Redesigning a nanobody against a DUF6855 protein

The target is a DUF6855 domain-containing protein from Microbacteriaceae: MTMGTRLDPWTLTTPAGDATYQAFIEGDELICELEGATLSYHARSIYDLHEWLVEQGEWVPLGAADEHTEAPQGSVEQFGRSDGNPVGGWFGLLVGQRGQFAVYLPPVLERLGLADLEHGEHAARVRAI

The starting nanobody, numbered sequentially rather than by an antibody scheme: QVQLVESGGGLVQPGGSLRLSCVDSRSIFRYYIMNWYRQAPGKERELVAALDIVYGPKYADSVKGRFTISRDNAKNTVYLQMRDLKPEDTAVYYCNLKGYRPGYESPWGQGTQVTVSS

Folding the sequences together gives this model.
């Protein structure tokens, strides 16, 4: 039960089921390889999201939104963007590399056994286990 | 009081197997780094295995290939599966659990004795 590597990455599915991507840890980065893009989040985001979900105690809306759209209040997306995070807003990612935190991080937590994640066209929520 | 409890030790012949368990009465969900140490009489405590849920397992050279660290979130338990045991593995085994935040680590438990008779 450990994260994938560049040579043996995980294949994950977005919560809505509309795409797959590869995920792995390299150095201090969680790399998500999408069709046509590569996203890189600080690996601590896995710990920070899980701790935040535990503190919520209930199902939390994903609130997925592209980086140009305001994230819904109280959502995983808003949490990921917060300047209050230990490594700063967007977990330090540059403009154009940010992606949708609420789309690509929750499946990682689910695969680790840390979260329950809704799936399907109307998937909207996640909670810590 | 939070108490970390190791168990599963015992007397075993060379080549045998044991599985050690480590339980925190609260929850291991907040511990992302799990360590097993051992200490033989007259020797320093040494790290045997570590599991970071993000970065994966690491092992001391002396046990690599024979020991496997794992966790079961449903049971709040960390395991050390020991195979092909040798007399030099005789020691008291301790687990130590750490969170990501400073100061988030378990106190030491009493340990569990593993004895591999020659």
């Amino acid at each position: 039960m450990t994260m994938g590597t560049r040579l043996d990455p995980w294949t994950l599915t977005t919560p809505a089921g509309d795409a797959t991507y590869q995920a792995f840890i390299e150095g201090d980065e969680l790399i998500c390889e999408l069709e046509g893009a590569t996203l890189s989040y600080h690996a601590r985001s896995i710990y920070d999201l899980h701790e935040w979900l535990v503190e919520q105690g209930e199902w939390v809306p994903l609130g997925a939104a592209d980086e140009h759209t305001e994230a819904p209040q109280g959502s995983v997306e808003q949490f990921g963007r917060s300047d209050g995070n230990p490594v700063g807003g967007w977990f330090g990612l540059l403009v154009g590399q940010r992606g949708q935190f609420a789309v690509y991080l929750p499946p990682v937590l689910e695969r680790l056994g840390l979260a329950d994640l809704e799936h399907g066209e109307h998937a909207a929520r996640v909670r810590a286990i | 009081q939070v108490q970390l409890v190791e168990s599963g030790g015992g007397l075993v012949q060379p080549g045998g197997s044991l599985r050690l368990s480590c339980v925190d009465s609260r929850s291991i969900f907040r511990y992302y780094i799990m360590n097993w140490y051992r200490q033989a009489p007259g020797k320093e405590r040494e790290l045997v295995a570590a599991l970071d849920i993000v970065y994966g397992p690491k092992y001391a050279d002396s046990v690599k290939g024979r020991f496997t660290i794992s966790r079961d979130n449903a049971k709040n338990t960390v395991y050390l599966q020991m195979r092909d045991l040798k007399p030099e593995d005789t020691a008291v085994y301790y687990c130590n659990l750490k969170g990501y935040r400073p100061g988030y680590e378990s106190p030491w438990g009493q340990g569990t004795q593993v004895t591999v008779s020659s």

Every structure and binding outcome here is a computed prediction, and none comes from an experiment.

Design 1. What does I53F do in CDR2, where the binder's isoleucine rests against target Y47 and L114? Prediction: The design ranks lower than its parent, the starting nanobody, which is kept. The mutant cannot be placed on the target with confidence, so its contacts are unknown. A phenyl ring may be too bulky for this spot.

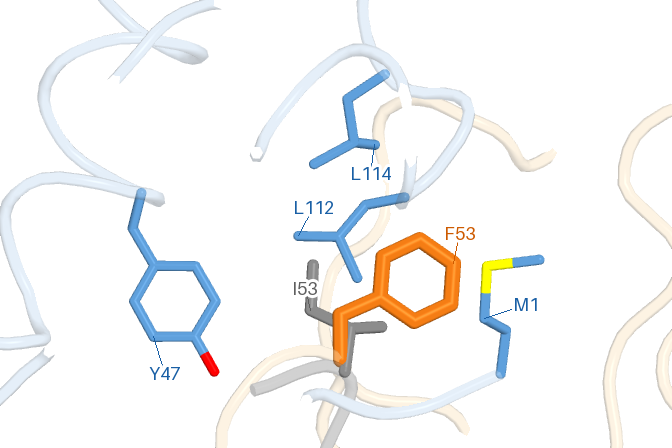
I53F near target M1, Y47, L112 and L114, with the old side chain gray, the new one orange and target residues blue. Each close-up shows one of several predicted models, with close polar atoms joined by dashes; the discussion ignores those that don't recur across predictions.

Design 2. What about I53G, which removes the same side chain from between target Y47 and L114? Prediction: This mutation is also predicted to impair binding, and the parent stays. No reliable complex emerges. Glycine probably gives up useful hydrophobic contact and may loosen the loop.

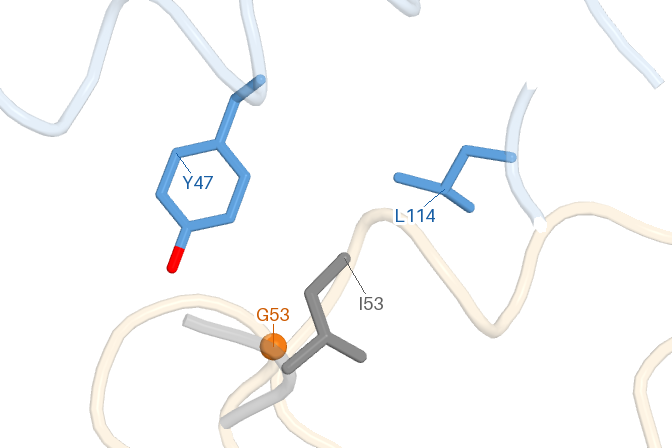
I53G overlaid on the parent's pose, beside target Y47 and L114.

Design 3. How does Y32L/D52N fare? The binder's Y32, in CDR1, lies against target Y47, H50 and E51 and hydrogen-bonds to H50, while its D52, in CDR2, hydrogen-bonds to target Y47. Prediction: The pair ranks lower and is dropped. Its binding mode is uncertain. Leucine cannot make the side-chain bond to H50, and asparagine is generally a weaker acceptor than aspartate, so either change could be responsible.

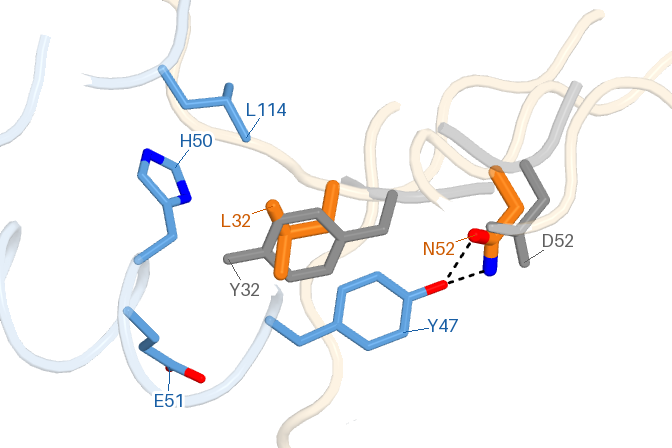
Y32L/D52N with target Y47, H50, E51 and L114.

Design 4. What happens with F29L/Y32F in CDR1? The binder's F29 touches target I129, and phenylalanine at 32 keeps the ring that meets target Y47, H50 and E51 while removing its hydroxyl. Prediction: Binding is expected to weaken, so the parent is unchanged. There is no trustworthy pose to inspect. Losing the hydrogen bond to H50 is a plausible cost, but it cannot be separated from the change at 29.

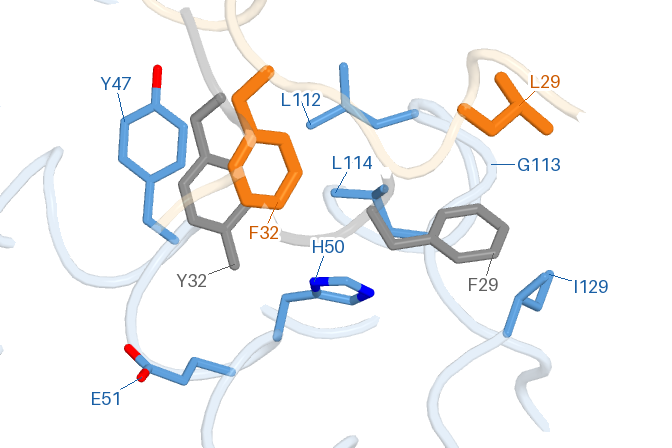
F29L/Y32F among target residues including Y47, H50, E51 and I129.

Design 5. How does CDR1 respond to F29G/R30T? This removes the binder's ring beside target I129 and replaces an arginine that has no lasting target contact. Prediction: The design ranks higher and becomes the parent. The backbone of binder G29 hydrogen-bonds to target H50, and binder T30 sits against target E51. Smaller residues may let the loop settle against this target helix, though neither mutation can be credited alone.

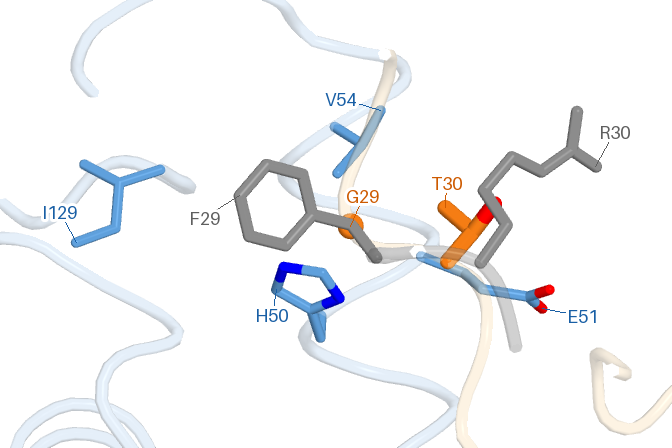
F29G/R30T with target H50, E51, V54 and I129.

Design 6. What follows from G56D/R101W? The binder's G56, in CDR2, grazes target T2, and its R101, in CDR3, forms a salt bridge with target E51. Prediction: The pair is predicted to impair binding severely and is discarded. The complex cannot be modelled confidently. Tryptophan cannot keep the salt bridge, and aspartate adds negative charge near an already acidic site, so both may contribute.

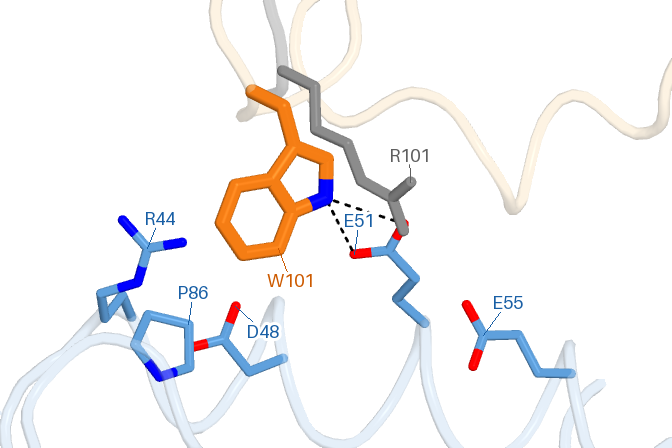
R101W with target R44, D48, E51, E55 and P86.

Design 7. Where does I53V/Y55H land? In this parent's CDR2, I53 contacts target Y47, and Y55 leans on target I25 and A43. Prediction: It ranks far lower, leaving design 5 as the parent. No dependable pose is available to explain the drop. The smaller, more polar histidine may cover I25 and A43 poorly, but the shortened side chain at 53 could also matter.

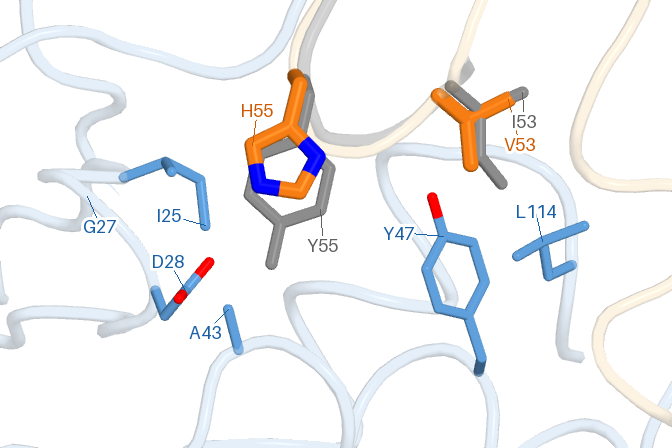
I53V/Y55H with target I25, G27, D28, A43, Y47 and L114.

Design 8. What is the effect of Y32R/V54H? The binder's Y32 hydrogen-bonds to target H50 and touches Y47 and E51, while the binder's V54 nestles among target I25, I46 and Y47. Prediction: Modelled binding is much poorer, and neither mutation is kept. The nanobody's placement is unresolved. A polar imidazole seems ill suited to the hydrophobic patch around valine, although arginine's share of the loss is unknown.

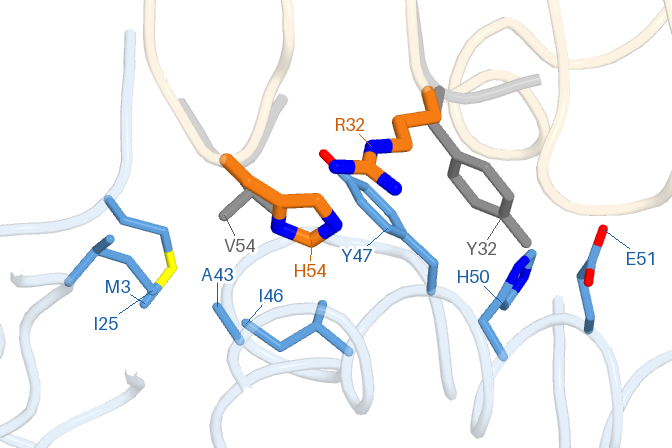
Y32R/V54H overlaid on the parent's pose, with target residues including I25, I46, Y47, H50 and E51.

Design 9. What if both positions become methionine, as in Y32M/V54M? This replaces the binder's tyrosine beside target H50 and its valine against target I25, I46 and Y47. Prediction: This design also ranks far lower and is set aside. It yields no convincing pose. Hydrophobicity alone appears insufficient here, perhaps because valine's compact shape or the hydrogen bond from position 32 matters.

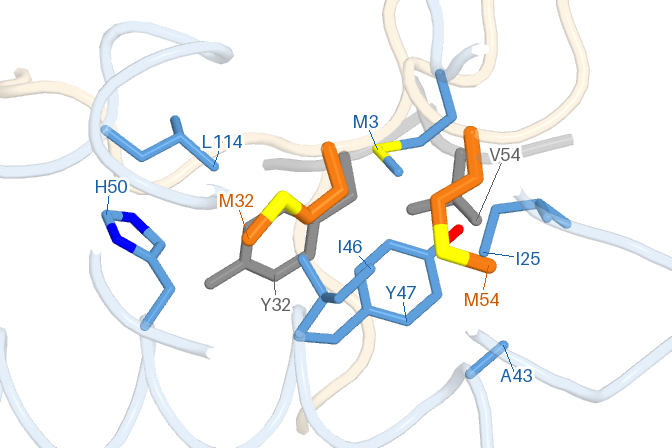
Y32M/V54M with target residues including I25, I46, Y47 and H50.

Design 10. What does Y100T do in CDR3, where the parent's tyrosine lies against target Y47? Prediction: The mutation is predicted to improve binding and joins the parent. Binder T100 still touches target Y47, while binder Y32 loses its contact with target E51. These contacts do not explain the gain, though threonine may simply be easier to accommodate beside the helix.

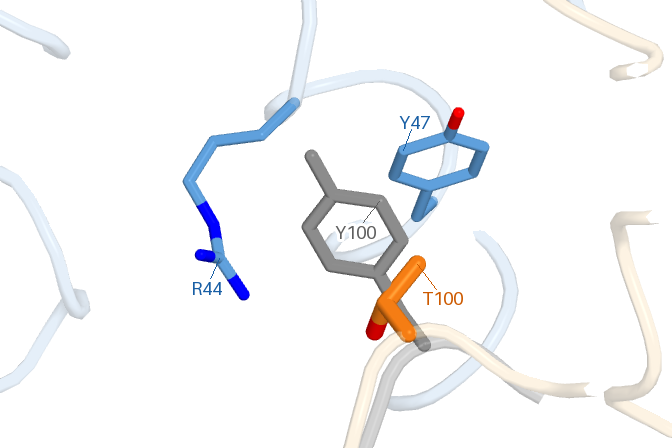
Y100T beside target R44 and Y47.

Design 11. How does G29V/Y32H compare? The binder's G29 now only brushes target H50, and its Y32 contacts target Y47 and H50, with a hydrogen bond to the latter. Prediction: It ranks far lower, so design 10 remains the parent. Binder V29 lightly touches target H50 and I129, and binder H32 keeps the H50 bond while contacting target Y47 and E51. In CDR3, T100 gains hydrogen bonds to target E51 and R101 a salt bridge to target E55, but binder T30 loses target E51 and V54. This mixed exchange does not account for so large a drop, and it shows that added polar contacts need not mean a better design.

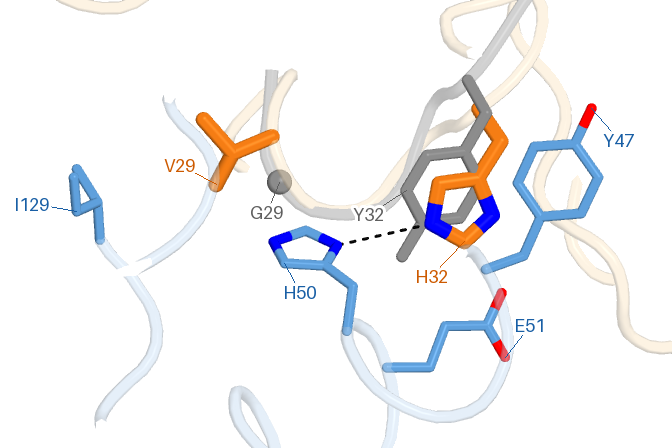
G29V/Y32H with target Y47, H50, E51 and I129.

Design 12. What comes of T30Q/G56E? The binder's T30 rests on target E51 and V54, and its G56 makes glancing contact with target T2. Prediction: A large loss of binding is predicted, and the parent stands. The bound arrangement is uncertain. As in design 6, an acid at 56 might be repelled by the target or distort the loop, but both designs carry a second mutation that could be the cause.

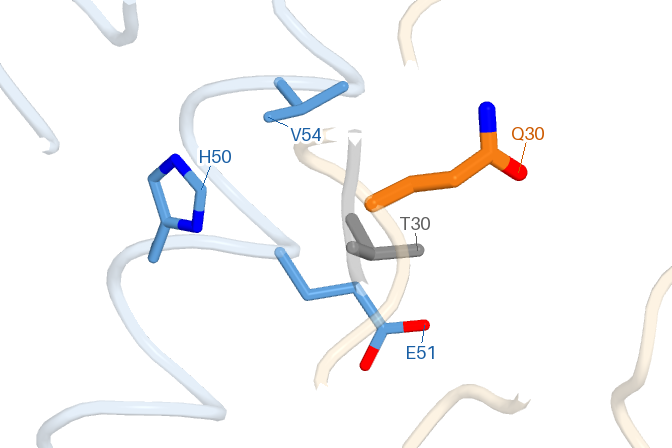
T30Q with target H50, E51 and V54.

Design 13. What does I53V do by itself? In this parent, the binder's I53 makes only faint contacts with target T2, M3, Y47, L112 and L114. Prediction: The design ranks lower, and isoleucine stays. Binder V53 settles against target Y47. With one carbon fewer, it may reach the surrounding residues less well in this pose.

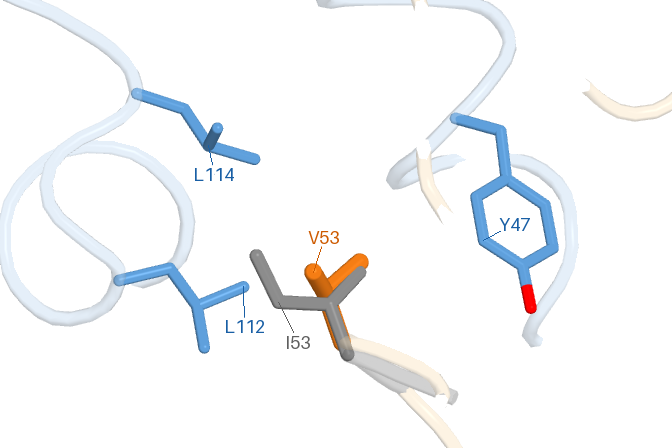
I53V with target Y47, L112 and L114.

Design 14. How does V54I/T100Y perform? It enlarges the binder's valine against target I25, I46 and Y47, and restores tyrosine where the binder's T100 meets target Y47. Prediction: The pair is predicted to impair binding greatly and is not carried forward. Binder I54 keeps the same neighbours, binder Y100 touches target R44 and Y47 and hydrogen-bonds to R44, and binder Y55 loses target A43. Undoing design 10 probably explains part of the loss, and the extra bulk at 54 may nudge the adjacent tyrosine out of place.

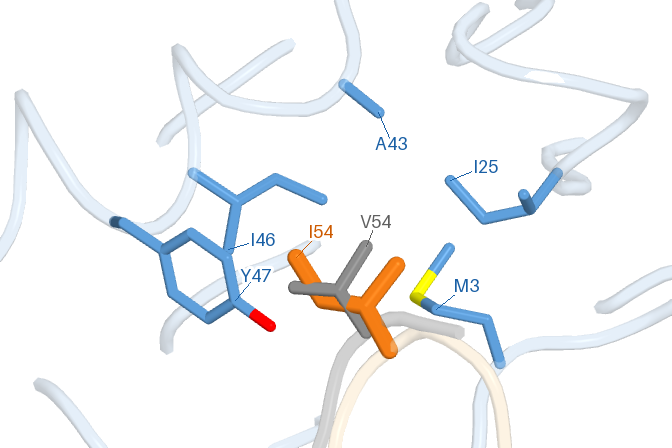
V54I with target M3, I25, A43, I46 and Y47.

Design 15. What about D52I/R101M? The binder's D52 hydrogen-bonds to target Y47, and its R101 pairs with the charge of target E51. Prediction: The design falls far below the parent, which is retained. No credible complex is found. Neither nonpolar replacement can reproduce the original polar interaction, which likely matters, though their separate costs are unknown.

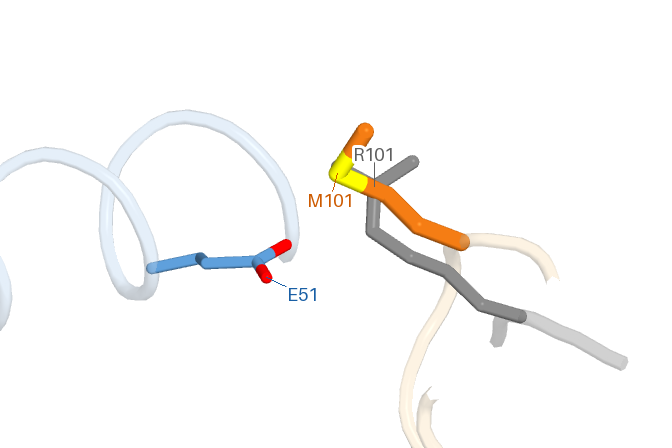
R101M beside target E51.

Design 16. What happens with G29R/Y32E? The binder's G29 skims target H50, while its Y32 lies against target Y47 and H50 and hydrogen-bonds to that histidine. Prediction: The pair ranks higher and becomes the parent. Binder R29 hydrogen-bonds through its backbone to target H50, bonds to the backbone of target G113 and touches target I129. Binder E32 keeps the H50 bond and contacts target Y47, H50 and E51, despite sharing E51's charge. Elsewhere, binder T100 gains hydrogen bonds to target E51, binder Y55 switches its hydrogen bond from target D28 to the G27 backbone, and binder T30 loses target E51 and V54. Arginine's longer reach may outweigh the repulsion between the glutamates, but the two mutations are not tested separately.

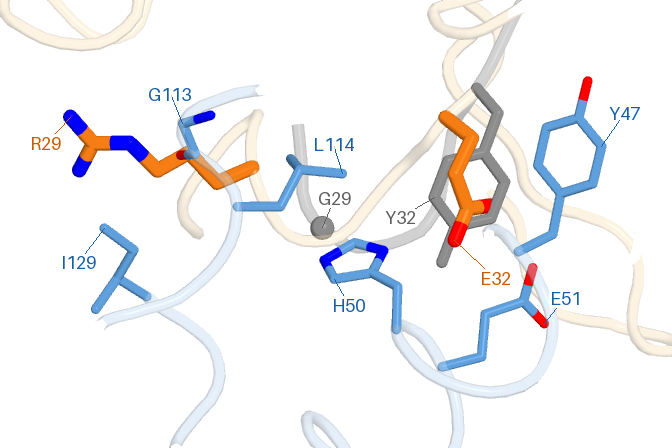
G29R/Y32E with target Y47, H50, E51, G113, L114 and I129.

Design 17. How does I53V behave in this parent, where the binder's I53 sits against target L112 and L114? Prediction: Here it is predicted to improve binding, and it is kept. Binder V53 retains contact with target L114, and binder V54 gains a backbone-to-backbone hydrogen bond with target M3. Binder R29 trades its contact with target I129 for a salt bridge to target D116 and a hydrogen bond to the A128 backbone. The same mutation ranks lower in design 13, so its effect depends on the CDR1 background. With R29 and E32 present, a smaller side chain may let the nanobody seat more closely.

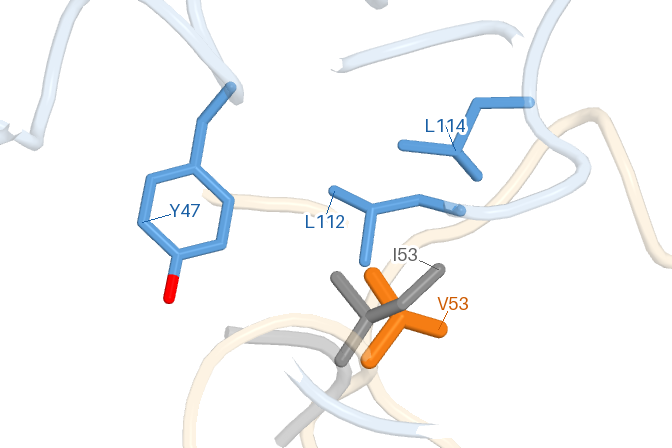
I53V alongside target Y47, L112 and L114.

Design 17 is the best overall. It carries F29R/R30T/Y32E/I53V/Y100T, ranks far higher than the starting nanobody and has a confidently predicted interface.

Its sequence is: QVQLVESGGGLVQPGGSLRLSCVDSRSIRTYEIMNWYRQAPGKERELVAALDVVYGPKYADSVKGRFTISRDNAKNTVYLQMRDLKPEDTAVYYCNLKGTRPGYESPWGQGTQVTVSS

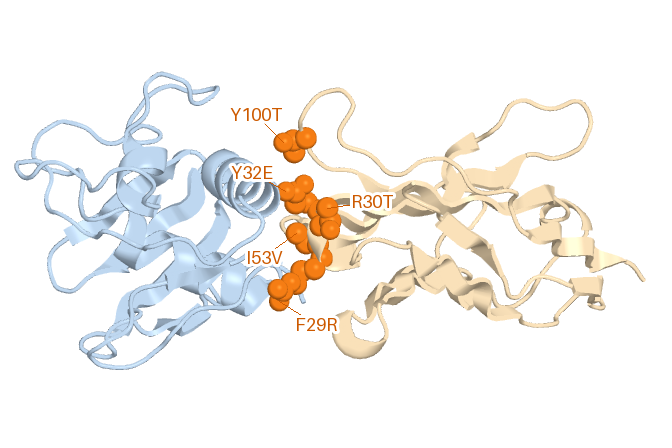
The whole final complex, with the target pale blue, the binder pale orange and the side chains that differ from the start shown as orange spheres.

The predictions favor a binder that gathers all three CDRs around the target helix bearing Y47, H50 and E51. In CDR1, they favor arginine at 29, reaching target G113 through D116, together with glutamate at 32, hydrogen-bonded to target H50. Position 32 need not be aromatic, but it is never changed alone, and keeping its hydrogen bond is no guarantee of a higher rank.

In CDR2, the favored arrangement has D52 bonding to target Y47, a branched aliphatic residue at 53 near target L114, a compact valine at 54 against target I25, I46 and Y47, and Y55 covering target I25. In CDR3, threonine is preferred to tyrosine at 100, and R101 supplies positive charge for target E51 and E55. The binder's framework adds hydrogen bonds from R71 and N73 to the backbones of target L112 and G113.

The predictions argue against phenylalanine or glycine at binder position 53. More tentatively, because the evidence comes from paired mutations, they disfavor larger residues at 54, histidine at 55, acids at 56, and replacing D52 or R101. They favor valine over isoleucine at 53 only once R29 and E32 are in place, so a conservative mutation is worth revisiting after a neighbouring loop changes.